# Side-chain changes in a minibinder against a bacterial ArsR family regulator

The site considered here, on a bacterial ArsR family transcriptional regulator, poses a problem of mixed chemistry. Its helical surface places alanine, valine, methionine and leucine among an arginine and several glutamates, with the amino terminus close by. A binder has to cover the nonpolar groups while leaving the charged ones either hydrated or paired.

Target sequence: MSSLSDDRLAACFKAFAHPARLAILRELADNDRRCCGDIVGMLPLAQSTVSQHLHILREAGLIRGEIDGRRSCYCLDGEAVRAFMEGSAALFALLGETEEKCATGPAPVASAGASATAGLEVAEAGR

Starting minibinder, 88 residues: PTRLERKFAGLLQQFEELVAEPEPNDYAAAFVLGLRKGIYELAVRKARRTGDPRDARAAEAMRRAIIESRRQLDEIVAENARRKRARQ

The predicted pose of the binder on its target:
Amino acid sequence: MSSLSDDRLAACFKAFAHPARLAILRELADNDRRCCGDIVGMLPLAQSTVSQHLHILREAGLIRGEIDGRRSCYCLDGEAVRAFMEGSAALFALLGETEEKCATGPAPVASAGASATAGLEVAEAGR
Amino acid sequence: PTRLERKFAGLLQQFEELVAEPEPNDYAAAFVLGLRKGIYELAVRKARRTGDPRDARAAEAMRRAIIESRRQLDEIVAENARRKRARQ
């Protein structure tokens, strides 16, 4: 079956592993295309820092650069995003659905303050 | 049906619902297809561990369903790309 290699999947995860790059990806998800100046204006980061992170994302293949005159503009690479979504989901299902997990140690005594949402699932917490 | 077969079937139904929409979200469909591939991998590992022909048949049925879902996803991706170009 066609899928990302583990090397490619790991490179994609590595590109995600920075708060600034997550913020950039969220901004690109709101729009088809953003130029560097637009992204800098939306984030609490210096322009040179944003440019470095855009380079990292582009080298990982998650975004494509477009030259628009003197401006560098970017969009999500749809094929790369789809491939990463499929590959990461396969890993997550494998990890989450295997029954061969280690026994759970005693529950933290001080965690009583956490509350489950009664009657409704919480996507981030309940699965 | 086994636990893995039930989970696979539920995800297949979700995939079919996604691809039946007028303008399907091919990213969501790709994610659900991915989840099914993870279940399939567990089914393959189970078949190797047990040696039970029933487990092997279950894994093979999942494999065939994934191949068909890949074909459907590719068609949707191509159609979505055509629609996007026509709007430009």

The binder's helix 2 runs along the target from G78 to T98. Helix 1 reaches target E97 and E99, while helix 3 meets target M1, R82 and E86. Each step alters the best design so far, called the parent sequence, and every change refers to a binder residue. All structures and binding outcomes are computed, not measured.

## 1. K37I and L42P

Per the model, K37I with L42P probably impairs recognition of the target severely. In helix 2, K37 pairs with target E86, lies against M1 and hydrogen-bonds to the S2 backbone, while binder L42 covers target L94, E97 and T98. The variant has no reliable placement. Isoleucine cannot make the polar bonds and proline tends to break helices, so either could be responsible.

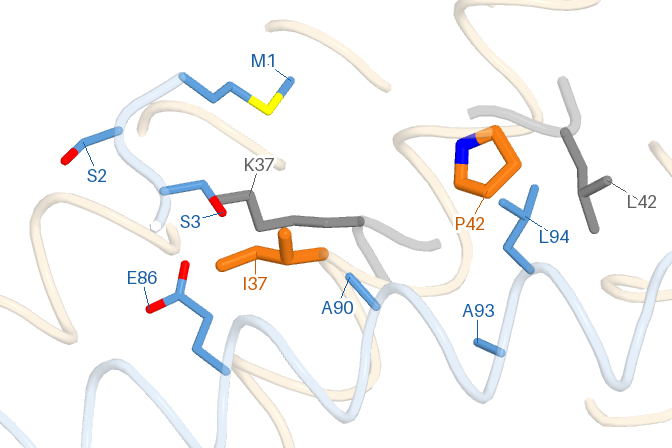
L42P and K37I laid onto the parent's pose near target M1, S2, E86 and L94, with old side chains gray, new ones orange and target residues blue. These views use one predicted model apiece and draw its polar contacts as dashes; the text counts only contacts that most of the models share.

## 2. G38W and R49N

The predicted outcome of G38W and R49N is a large loss of binding. In helix 2, G38 grazes target A90, A93 and L94, and R49 only brushes target E100. No convincing complex forms with the changes. Tryptophan plausibly crowds the space that glycine leaves between the helices, although its effect is not isolated.

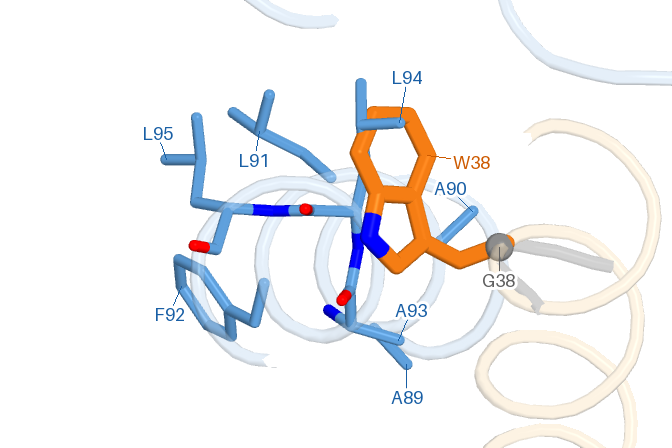
G38W superimposed on the parent's pose beside target A89 through L95.

## 3. K7R, E16N and D26E

Following K7R, E16N and D26E, the binder is expected to bind more strongly. In helix 1, R7 keeps the salt bridge to target E97 without lysine's packing, and position 16 still has no steady target contact. In helix 2, E26 retains both packing and charge pairing with target R82.

Elsewhere, binder L33 and L35 gain contact with target E86 and A93 respectively, while binder I39 leaves target E97. Longer side chains of the same charge may let helix 2 settle differently, but no single change can be credited. All three enter the parent sequence.

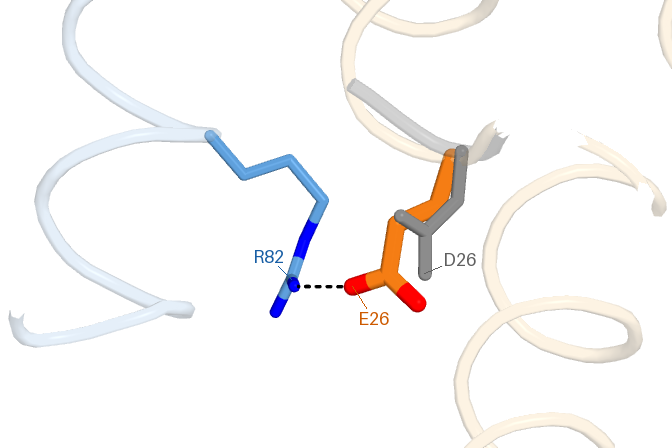
D26E beside target R82.

## 4. R7Y, F31L and L33Y

With R7Y, F31L and L33Y, modelled binding is much looser. The parent's R7 pairs with target E97, its F31 covers target M85 and A89, and its L33 rests on target E86. The variant cannot be placed with confidence. Lost charge, reduced nonpolar coverage and extra bulk at position 33 could each contribute.

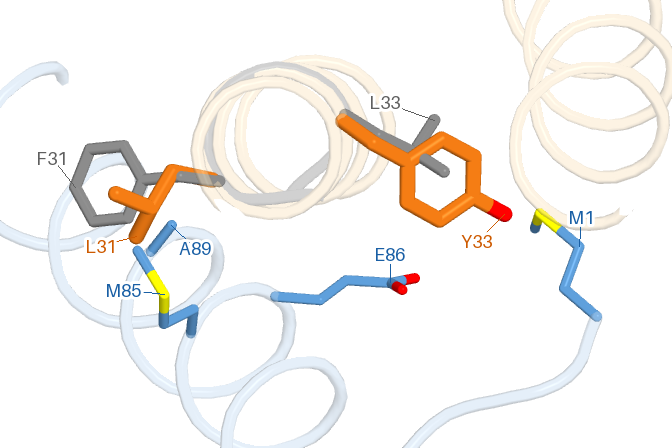
F31L and L33Y laid onto the parent's pose near target M1, M85, E86 and A89.

## 5. Y27I, L33D and R70L

The model suggests that Y27I, L33D and R70L greatly impair recognition. The ring of Y27 in helix 2 lies across target G78, V81, R82 and M85, while binder L33 and R70 both meet target E86. The new contacts are uncertain. Besides losing the ring, the variant removes a positive charge and adds a negative one beside that glutamate, which probably creates repulsion.

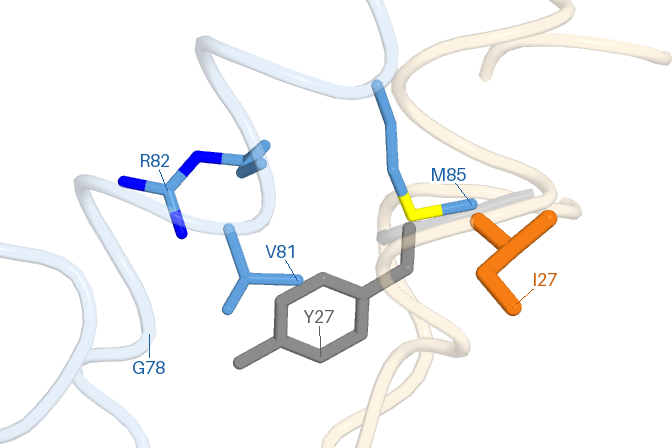
Y27I overlaid on the parent's pose among target G78, V81, R82 and M85.

## 6. Y27F and E68R

The computed outcome of Y27F and E68R is a large loss of binding. Phenylalanine keeps the ring that meets target V81 and R82, shedding only the hydroxyl, and E68 in helix 3 has no steady target partner. No dependable complex emerges, and the parent's contacts do not explain why.

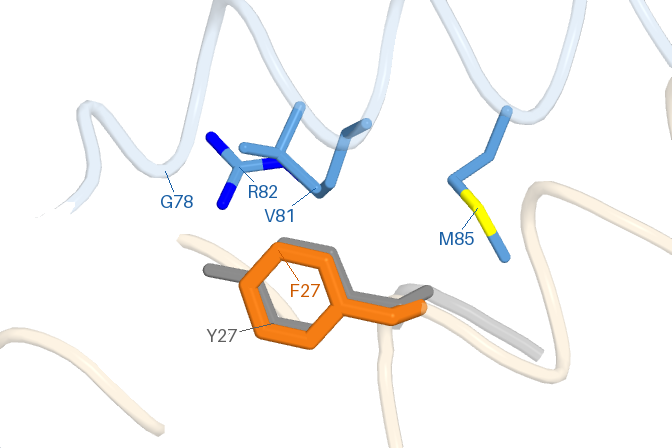
Y27F with target G78, V81, R82 and M85.

## 7. L33V and R70S

Following L33V and R70S, the binder is predicted to bind far more weakly. Both positions face target E86, with L33 packing from helix 2 and R70 forming a salt bridge from helix 3. The variant's position is unresolved, but the shorter, neutral replacements would probably leave the glutamate less well covered and its charge less well balanced.

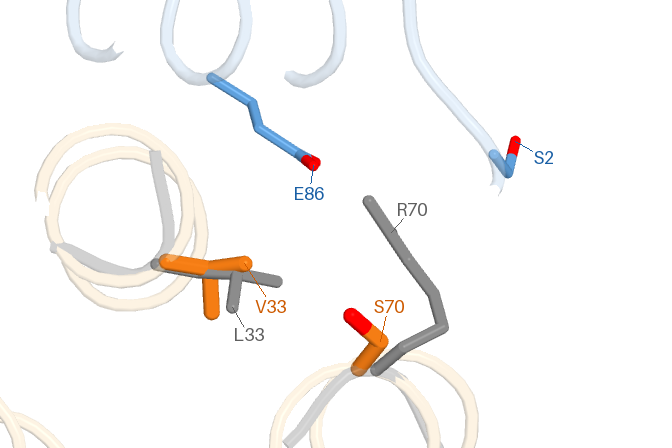
R70S and L33V laid onto the parent's pose near target S2 and E86.

## 8. R7D, Y27F and E41Y

For R7D, Y27F and E41Y, the prediction is much looser binding. Aspartate replaces the binder's R7 salt bridge with a like charge facing target E97. Position 27 keeps its ring, while tyrosine adds bulk where binder E41 meets target L94. Repulsion is a plausible cause, though there is no trustworthy structure to confirm it.

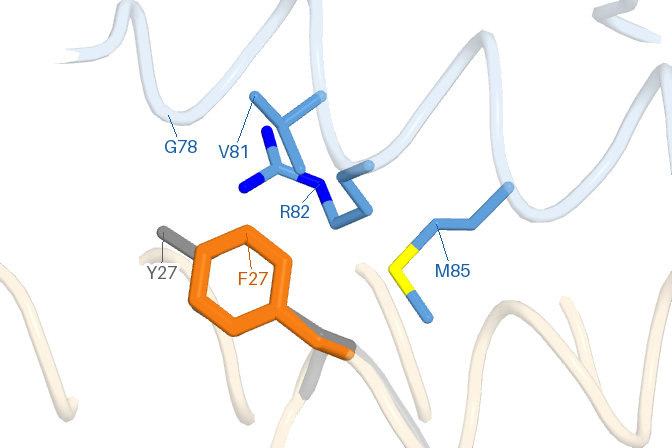
Y27F superimposed on the parent's pose near target G78, V81, R82 and M85.

## 9. Y27F, K46E and D55E

Per the model, Y27F, K46E and D55E probably impair recognition severely. Only binder position 27 has steady target contacts, and its ring is retained. The variant finds no clear binding arrangement, which the contacts leave unexplained. Reversing the charge at position 46 in helix 2 might be unfavorable near an acidic site.

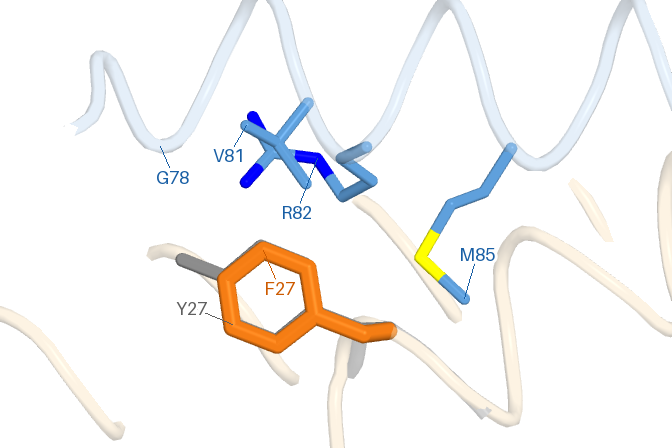
Y27F laid onto the parent's pose against target G78, V81, R82 and M85.

## 10. R3Y and G34H

The modelled outcome of R3Y and G34H is a steep loss of binding. R3 in helix 1 pairs with target E97 and E99 and hydrogen-bonds to the E97 backbone. G34 in helix 2 comes close enough to target A90 for a hydrogen bond between backbones. The variant docks unreliably, perhaps because tyrosine lacks the charge or histidine obstructs this close approach.

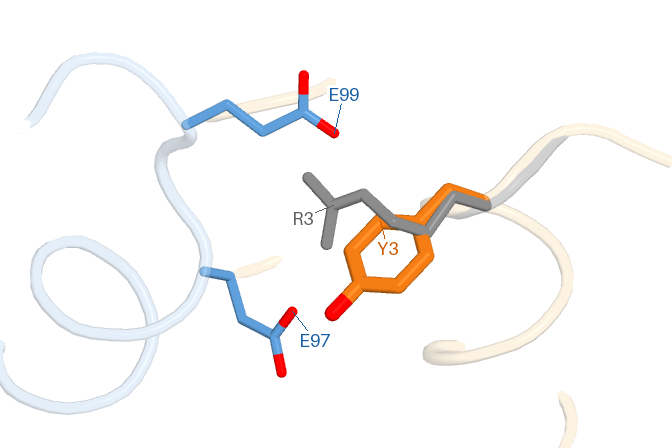
R3Y overlaid on the parent's pose beside target E97 and E99.

## 11. Y27L and G34D

Following Y27L and G34D, expected binding is far weaker. Leucine removes the flat ring from the patch around target V81, and aspartate puts a carboxylate where the binder's backbone meets target A90. The new geometry is uncertain, but this further loss involving position 34 suggests little room for a side chain there.

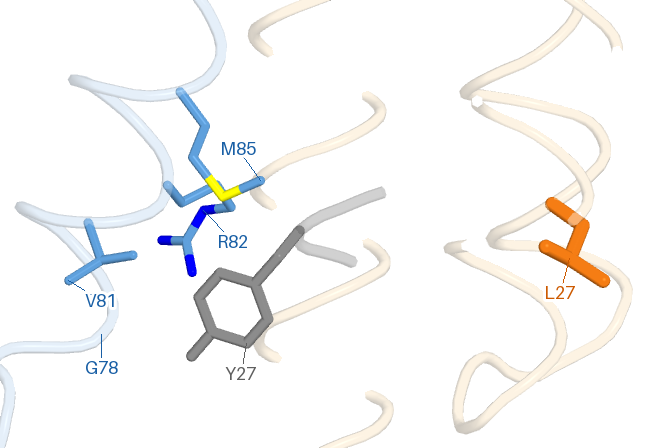
Y27L laid onto the parent's pose among target G78, V81, R82 and M85.

## 12. E41D and I66T

With E41D and I66T, the binder is predicted to hold the target much more loosely. E41 in helix 2 leans on target L94, and I66 in helix 3 on target M1. No firm placement is found for the variant. Both replacements offer less hydrocarbon surface, which may weaken packing against these nonpolar residues.

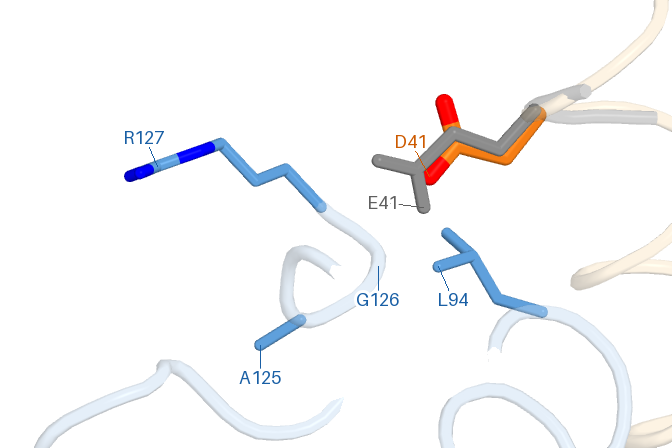
E41D with target L94, A125, G126 and R127.

## 13. R3E and E26A

According to the model, R3E and E26A probably impair recognition greatly. Glutamate replaces the binder arginine paired with target E97 and E99, while alanine removes the partner of target R82. The resulting complex is ill defined, consistent with losing salt bridges at both ends of the site.

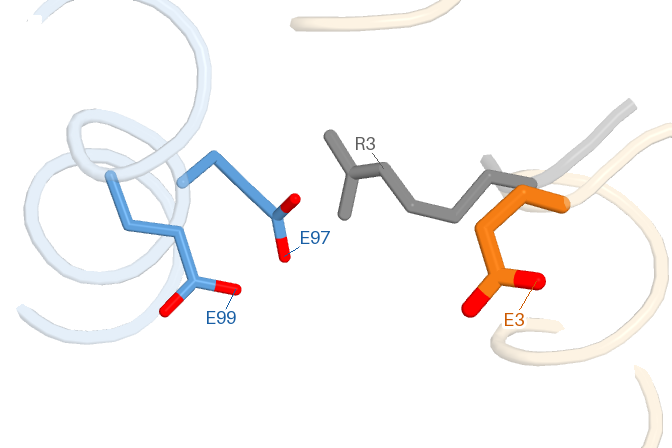
R3E with target E97 and E99.

## 14. G38I and L42W

The predicted outcome of G38I and L42W is a large loss of binding. These positions, a turn apart on helix 2, flank target L94, with L42 also reaching target E97 and T98. The enlarged side chains yield no credible fit. As in step 2, added bulk may hold the helices apart.

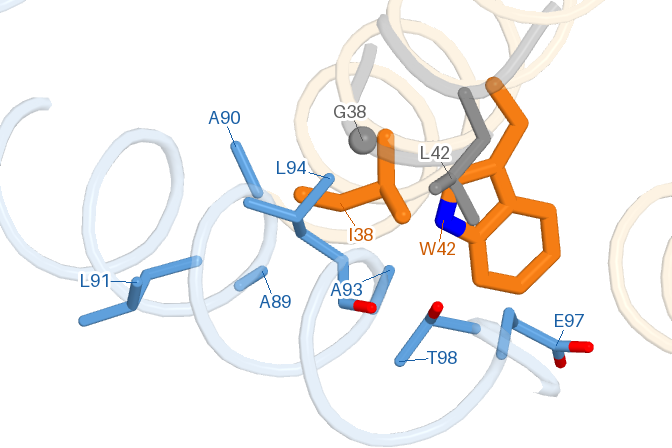
L42W and G38I laid onto the parent's pose near target A90, A93, L94, E97 and T98.

## 15. E68K and V77A

Following E68K and V77A, computed binding is weaker, though the drop is smaller than the preceding losses. In helix 3, V77 rests against target R82 and E68 has no stable target contact. The variant's placement is doubtful. Alanine may be too short to reach the arginine, but the charge reversal could also matter.

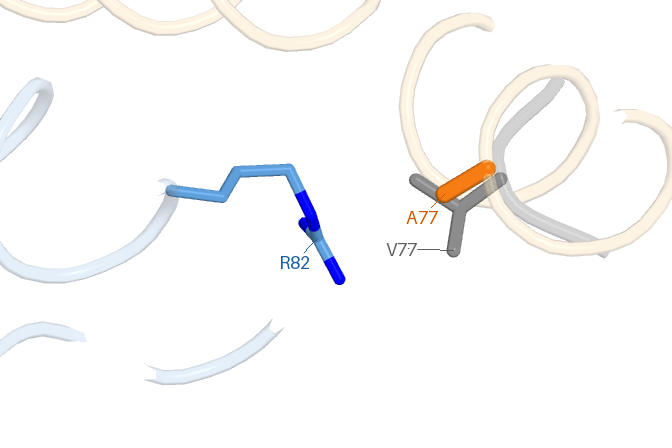
V77A with target R82.

## 16. K37I and L73K

For K37I and L73K, modelled binding is much looser. Isoleucine again removes the amine that bonds to target E86 and S2, while binder L73 in helix 3 only skims that glutamate. No reliable complex results. The new lysine apparently does not compensate and may carry its own cost.

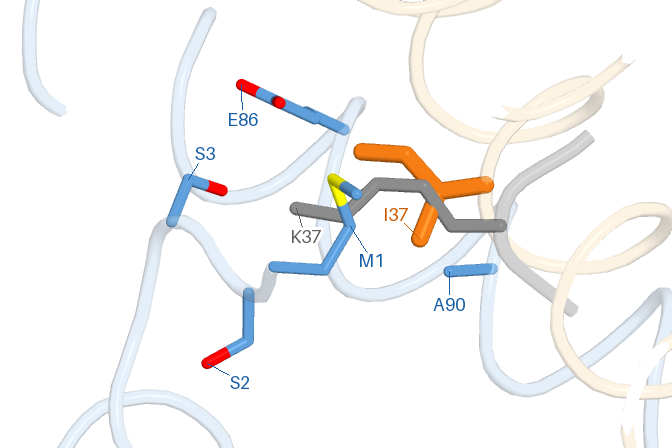
K37I with target M1, S2, S3, E86 and A90.

## 17. Y27F and A28R

Per the model, Y27F with A28R probably enhances recognition greatly. Binder F27 keeps the packing against target G78, V81, R82 and M85, so the hydroxyl is dispensable here. Neighboring position 28 has no steady target contact before or after, and binder L33 and R45 lose contact with target E86 and L94 respectively.

These contacts do not explain the gain. Since Y27F accompanies losses in steps 6, 8 and 9, A28R may be the contributor, perhaps through longer-range electrostatics, but it is not tested alone. Both changes enter the parent sequence.

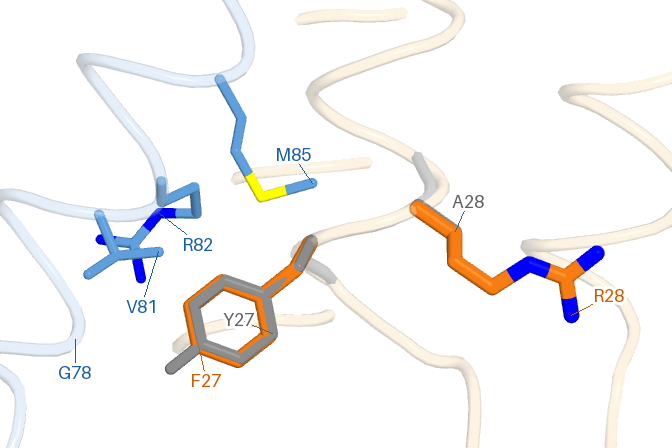
Y27F and A28R near target G78, V81, R82 and M85.

## 18. F27Y and A29V

The computed outcome of F27Y and A29V is a gain in binding. The restored tyrosine meets target G78, V81 and R82 but no longer M85, and binder L33 regains target E86. Position 29 in helix 2 still lacks a steady target partner. A small shift of the helix is possible, although the contacts do not identify which change helps. Both are kept.

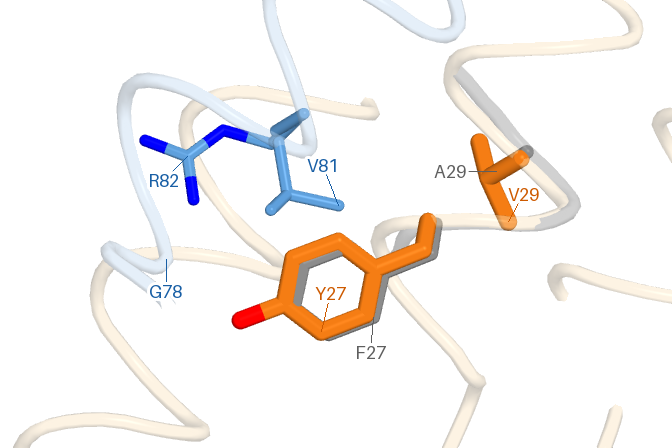
F27Y and A29V near target G78, V81 and R82, with the old binder laid onto the new pose.

## The best design and what the predictions favor

Best sequence overall: PTRLERRFAGLLQQFNELVAEPEPNEYRVAFVLGLRKGIYELAVRKARRTGDPRDARAAEAMRRAIIESRRQLDEIVAENARRKRARQ

This design carries K7R, E16N, D26E, A28R and A29V. Its interface is confidently modelled, and its predicted binding is far better than that of the starting design.

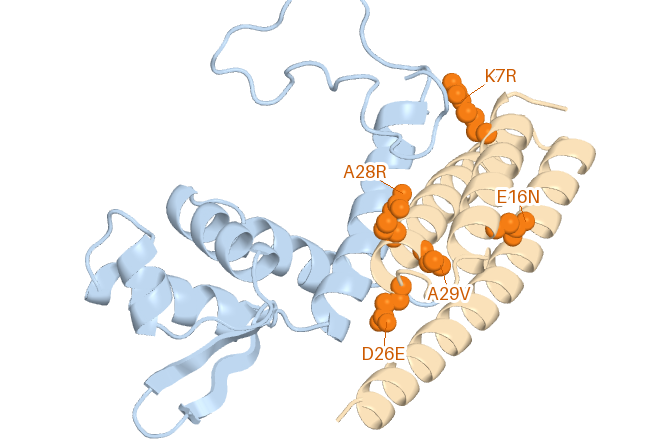
The whole final complex, with the target pale blue, the binder pale orange and side chains that differ from the start as orange spheres.

The predictions favor a closely fitting helix 2 on the binder. It places an aromatic ring at position 27 against target G78, V81 and R82, and either tyrosine or phenylalanine can serve, depending on the surrounding sequence. Binder F31, L35 and L42, with the aliphatic part of E41, cover target M85, A89, A93 and L94. Glycines at binder positions 34 and 38 appear to permit the close approach, while I66 and V77 add packing from helix 3.

Complementary charges surround this strip: binder R3 and R7 at the target's E97 and E99 patch, binder E26 at target R82, and binder K37 and R70 at target E86. Binder R28 and V29 are favored together despite making no steady target contact. Because every step combines changes, the cautions are inferences, but the predictions argue against removing or reversing the paired charges, enlarging the glycines, shortening the packing side chains or placing proline in helix 2.